Client: The target is UPF0102 protein GX060_08900 from Bacillota bacterium.

Target sequence: MRANQVGRYGEDAALRYLEDQGYRLVERNFHTRYGELDLIMLEGQQLVFVEVKARTSLRYGQAEEAITWRKLQKMRQLVAIYLAQGAPRHRGIRLDAVAVDIEPKTLRTLSIRHYKNIG

Starting binder: QKEDDLIFIDILLFIASNMKKNKEKGEPYDKETVEMLKEILEELVEELGDDDEETKELKKEMKKALKEQLKKVKQ

Consultant: All structures and binding outcomes here are computed predictions, not laboratory measurements.

Client: Does Y29W leave the binder's affinity intact?

Consultant: No, predicted affinity drops sharply. Binder Y29, in a loop, rests against target A84 and hydrogen-bonds to its backbone. With tryptophan, no reliable binding arrangement emerges. The missing hydroxyl or the larger ring may be responsible.

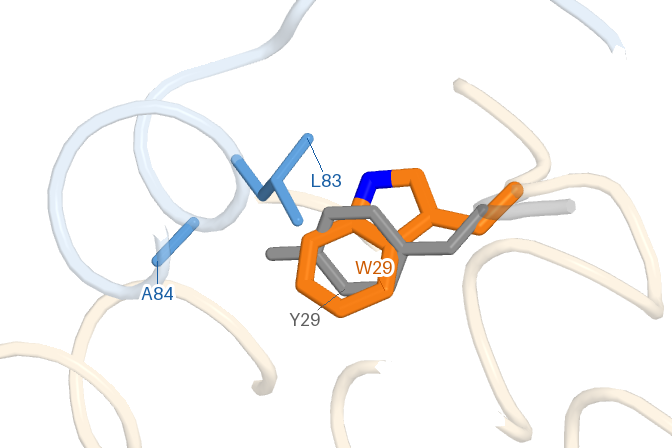
Y29W beside target L83 and A84, with the old side chain gray, the new one orange and target residues blue. The close-ups each come from a single predicted structure, whose polar contacts are dashed; the text follows the consensus of the predictions, so the two can differ.

Client: Is L37D likely to harm binding?

Consultant: Yes, it is predicted to be very harmful. L37, on the binder's second helix, covers target A80, and the variant cannot be placed confidently. Burying a charge against alanine's methyl group is probably costly.

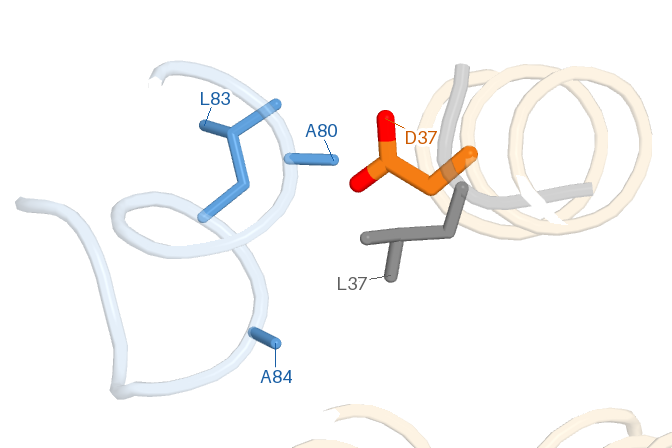
L37D, overlaid on the earlier pose, near target A80, L83 and A84.

Client: Would M36F be a step backward?

Consultant: No, it is a large predicted step forward and becomes the baseline. On the second helix, methionine touches target R76, V79 and L83. Phenylalanine keeps these and adds A80 and I93. Its rigid ring seems to fill this largely nonpolar patch better, outweighing binder D30's lost hydrogen bond and packing with target H90.

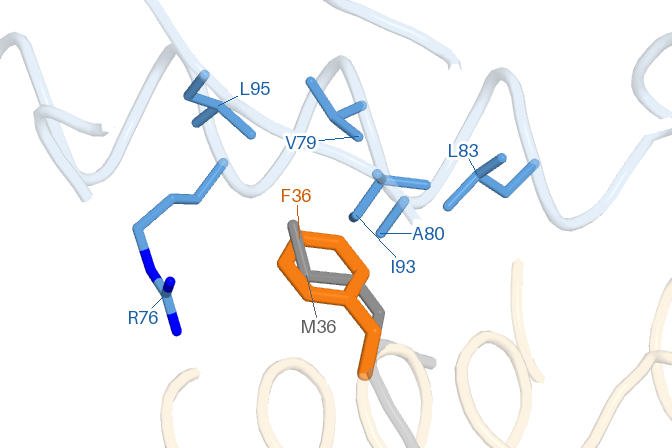
M36F among target R76, V79, A80, L83 and I93.

Client: Does K2V preserve affinity?

Consultant: No, computed affinity falls steeply. Neither residue, at the start of the first helix, makes lasting contact with the target, so the contacts do not explain this.

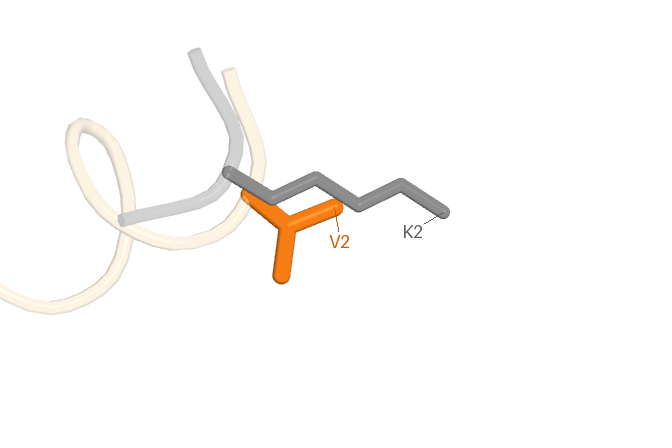
K2V, with no target residue close enough to draw.

Client: Is F8L likely to hurt?

Consultant: No, it is predicted to be neutral, and the baseline keeps F8. Both side chains only graze target Q77 from the first helix, suggesting that the aromatic ring contributes little.

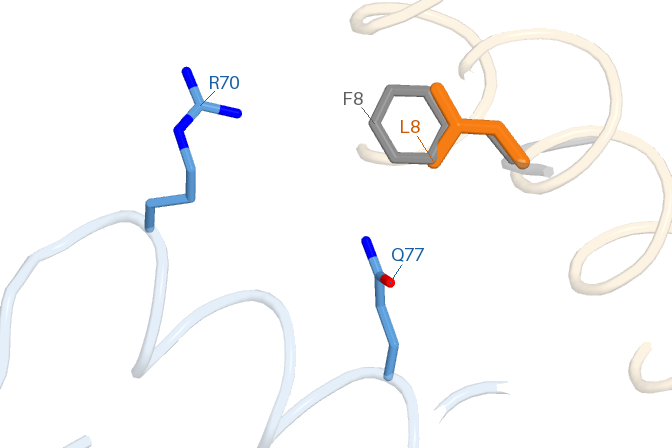
F8L near target R70 and Q77.

Client: Would D10S/T33S/F36W/E43D set the binder back?

Consultant: Yes, modelled binding worsens greatly, with no dependable pose. In the baseline, binder D10 and E43 form salt bridges with target R33 and R76 respectively, while binder T33 and F36 lean on target L83. Shortening side chains while enlarging the ring could disturb any of these, so no single substitution takes the blame.

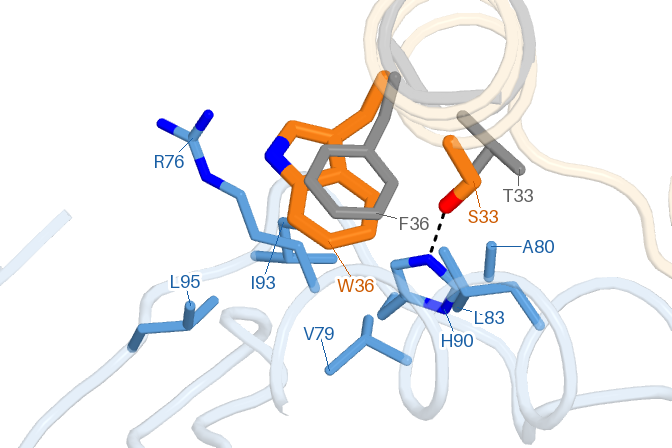
F36W and T33S near target R76, L83, H90 and I93.

Client: Does affinity survive I7M/N18I/Y29I/D30H?

Consultant: No, predicted affinity is far lower, and the binder's placement is uncertain. In the baseline, I7 lies against target Y34, N18 and Y29 meet target A84, and D30 skims target H90. Isoleucine has no hydroxyl to replace Y29's, which is one possible cause among several.

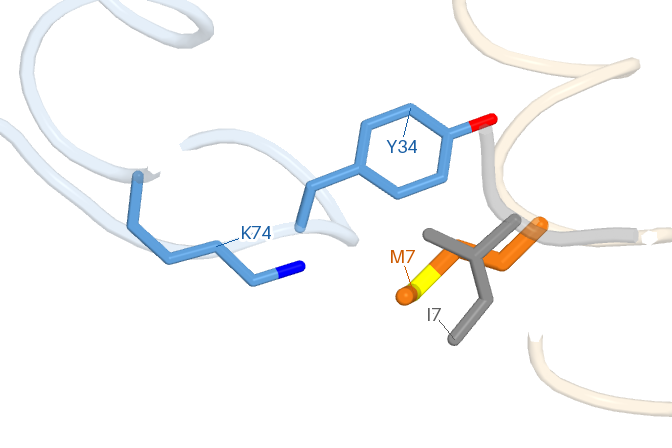
I7M near target Y34 and K74.

Client: Is I15V/F36Y/L37I/L44S likely to be harmful?

Consultant: Yes, the predicted harm is large. Binder Y36 retains target L83 and I93 but loses R76, V79 and A80. Binder V15 and I37 still cover the area around target A80, and position 44 trades packing for a hydrogen bond to target Q77. Added polarity may fit poorly, though no substitution is isolated.

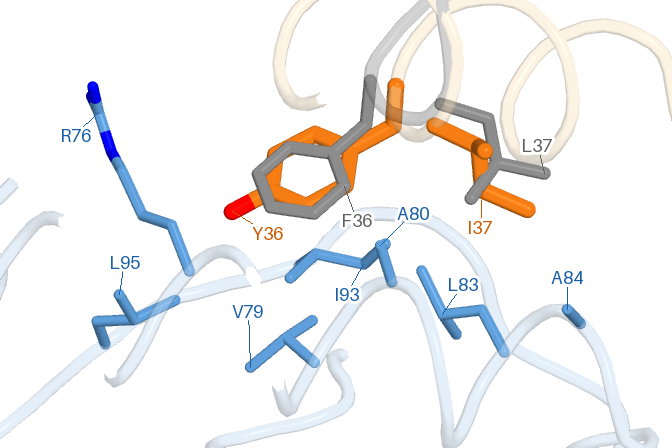
F36Y and L37I near target V79, A80, L83, A84 and I93.

Client: Would L37Y be a step backward?

Consultant: Yes, predicted binding worsens severely, leaving no convincing pose. Binder L37 sits against target A80 and A84, where tyrosine may be too bulky. Taken with L37D, this suggests a need for a moderately sized nonpolar side chain.

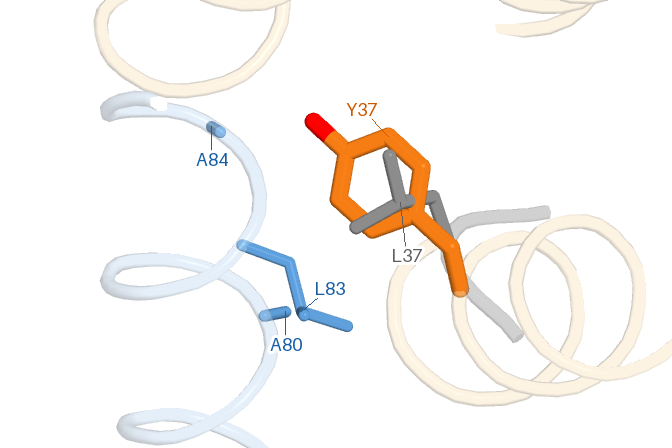
L37Y near target A80, L83 and A84.

Client: Does E39I leave affinity intact?

Consultant: Yes, predicted affinity holds, and the baseline stays. This second-helix position gives up a salt bridge to target R76 for a glancing contact, so that bridge appears dispensable.

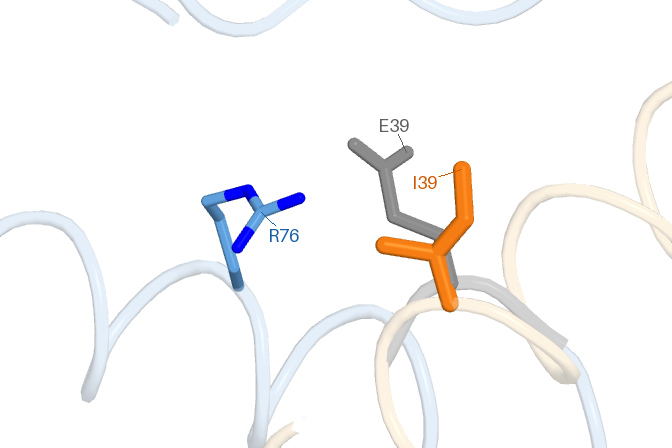
E39I beside target R76.

Client: Is F8W likely to damage binding?

Consultant: Yes, it is predicted to do so badly. Tryptophan presses on target Q77, which phenylalanine only brushes. However, binder D10 loses its packing against target Y34, and binder Y29 shifts from target A84 to L83. Since leucine is tolerated, the extra bulk may be displacing the binder.

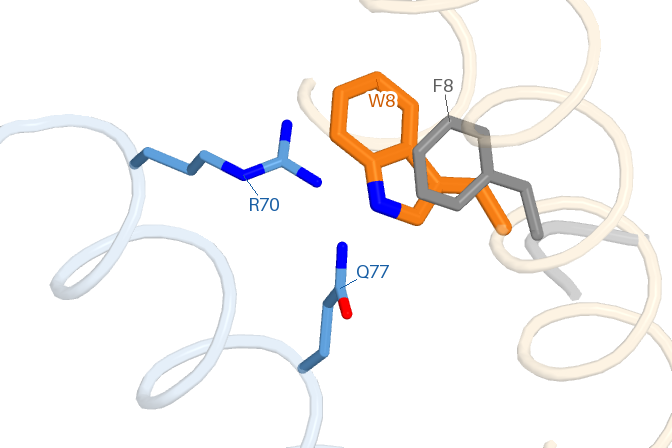
F8W near target R70 and Q77.

Client: Would F8Y/I15R/F36S/E47K be a setback?

Consultant: Yes, a major predicted one, with no trustworthy placement. Binder F8 and E47 hardly reach the target, but I15 covers target A80 and I81, and binder F36 fills the neighboring patch. Putting charge on that nonpolar surface and removing the ring are both plausible causes.

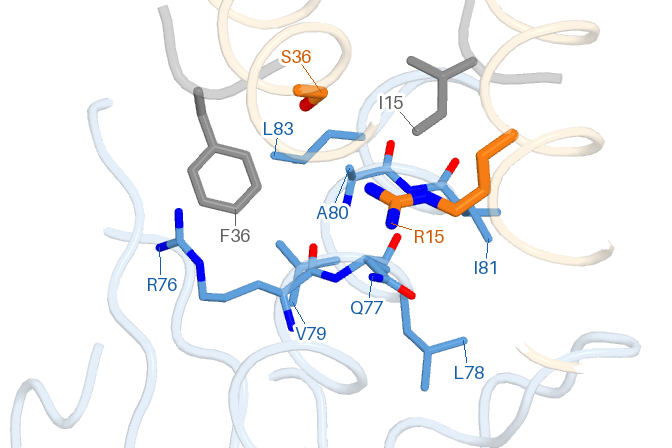
F36S and I15R, overlaid on the earlier pose, near target V79, A80, I81 and L83.

Client: Does E3N/I11M/N22R/E32A keep affinity intact?

Consultant: Predicted affinity actually increases, and this design becomes the baseline. On the first helix, flexible M11 keeps isoleucine's contacts with target Y34 and I81 and adds Q77. Binder R22 newly brushes target A84, Q85 and G86, while position 3 still lacks lasting contact. On the second helix, A32 nestles against target G92 and I93, replacing glutamate's hydrogen bond to the G92 backbone. Binder D30 also gains contacts with target R89 and H90. The credit cannot be divided among the substitutions.

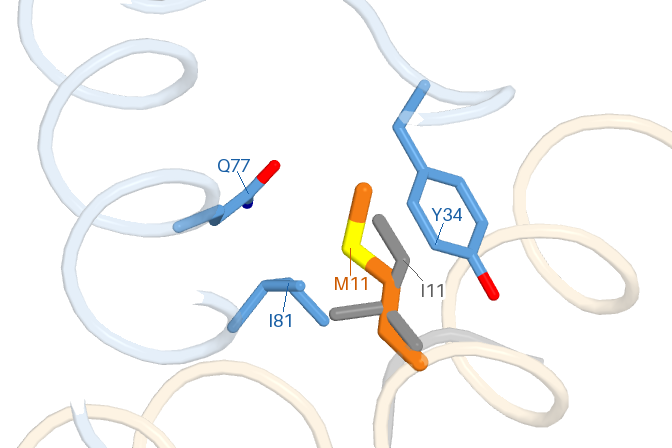
I11M among target Y34, Q77 and I81.

Client: Is I40V likely to be harmful?

Consultant: No, it is modelled as neutral, and the baseline keeps I40. Valine reaches the same target residues from the second helix, R76, Q77 and A80, so a slightly smaller branched side chain seems sufficient.

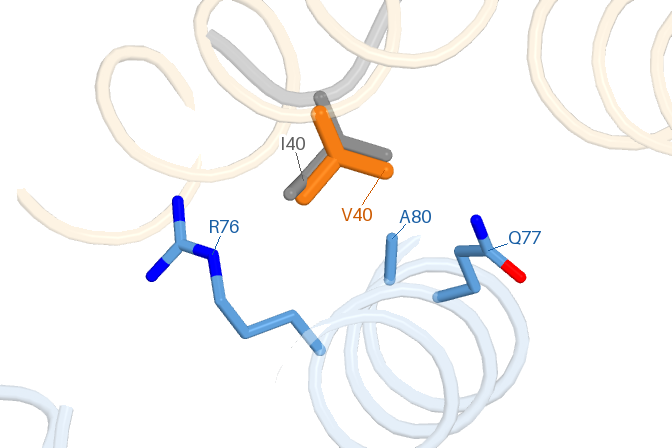
I40V against target R76, Q77 and A80.

Client: Would M11A/D30P/I40L/E43A be a step backward?

Consultant: Yes, computed binding is much worse. Binder A11 no longer reaches target Q77, proline loses D30's hydrogen bonds to target H90, L40 leaves target A80, and A43 cannot form the salt bridge to target R76. Binder I7 and D10 also release target Y34, suggesting that the first helix shifts.

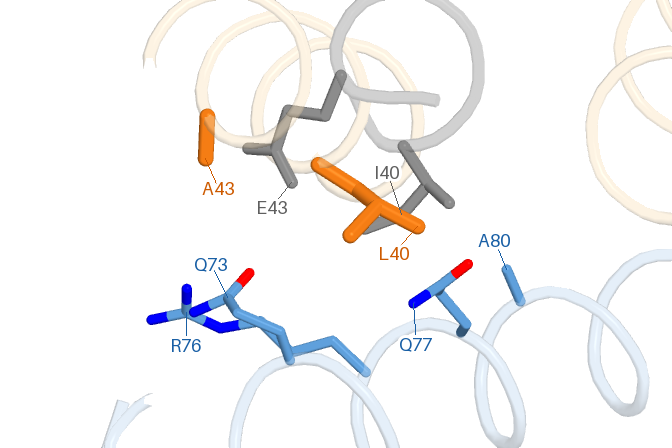
I40L and E43A near target Q73, R76, Q77 and A80.

Client: Does D10N/F14N/F36W/I40T preserve affinity?

Consultant: No, predicted affinity plunges. Binder N10 loses the salt bridge to target R33, position 14 on the first helix lets go of target I81 and Q85, and T40 keeps only target R76. Binder W36 retains all of phenylalanine's partners, so the other substitutions are the likelier causes.

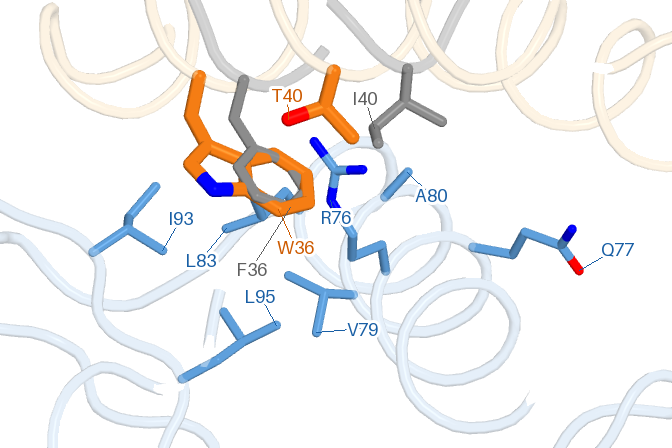
F36W and I40T near target R76, Q77, A80, L83 and I93.

Client: Is I7E/D10E/F14E/D30Y likely to hurt?

Consultant: Yes, it is expected to weaken binding. Binder E7 and E14 gain salt bridges to target K74 and R33 respectively. But binder E10 loses aspartate's bonds to target R33 and Y34, and binder Y30 lies against target R89 and H90 without the earlier hydrogen bonds. The new charge pairs apparently fail to compensate.

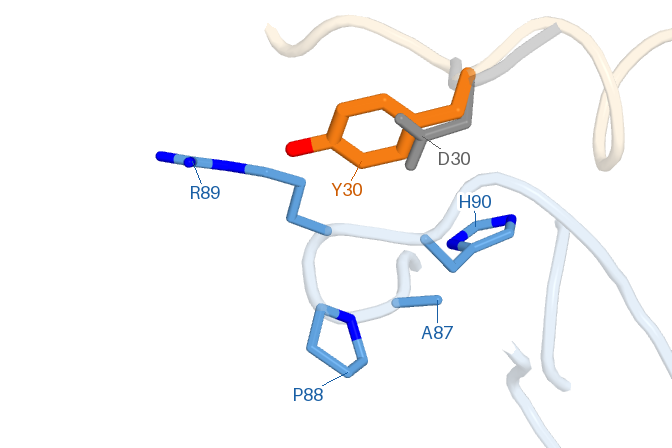
D30Y near target P88, R89 and H90.

Client: Would E43D set the binder back?

Consultant: No, the prediction is more like standing still, and the baseline is unchanged. The shorter aspartate loses the salt bridge to target R76 and just skims Q73. As with binder E39, this bridge alone seems expendable.

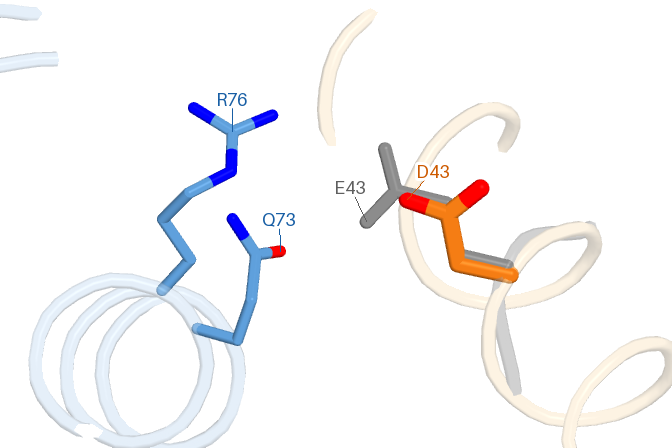
E43D near target Q73 and R76.

Client: Does R22I leave affinity intact?

Consultant: No, predicted affinity drops. Isoleucine settles on target A84, which arginine only grazes. Meanwhile, binder M11 loses target I81, and binder D30 shifts from target R89 and the H90 backbone toward R91 and G92. These rearrangements may outweigh the local gain.

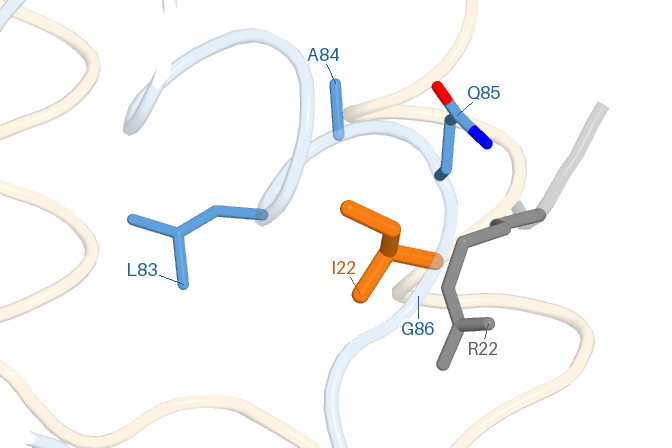
R22I near target L83, A84, Q85 and G86.

Client: Which design is best overall?

Consultant: The one carrying E3N/I11M/N22R/E32A/M36F. It is predicted to bind far better than the start, with a confidently modelled interface.

Final sequence: QKNDDLIFIDMLLFIASNMKKRKEKGEPYDKATVEFLKEILEELVEELGDDDEETKELKKEMKKALKEQLKKVKQ

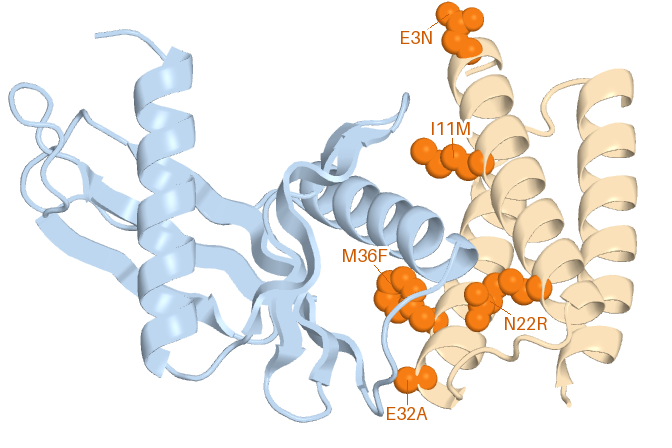
The final complex, with the target pale blue, the binder pale orange and side chains that differ from the start as orange spheres.

Client: What does this target want from a binder?

Consultant: The predictions favor well-fitted nonpolar packing along the target helix from R76 to A84. The clearest evidence is for phenylalanine at binder position 36, leucine at 37 and a hydrogen-bonding tyrosine at 29, with isoleucine or valine at 40.

Combined substitutions suggest, less firmly, keeping nonpolar side chains at binder positions 11, 14 and 15, aspartate at 10 for target R33 and Y34, and aspartate at 30 for target H90. Arginine is favored over isoleucine at binder position 22. Either salt bridge to target R76 can go individually.

The predictions argue against charge or a large ring at binder position 37, tryptophan at 8 or 29, and, for unclear reasons, valine at 2. An added contact seems of little use when it dislodges others.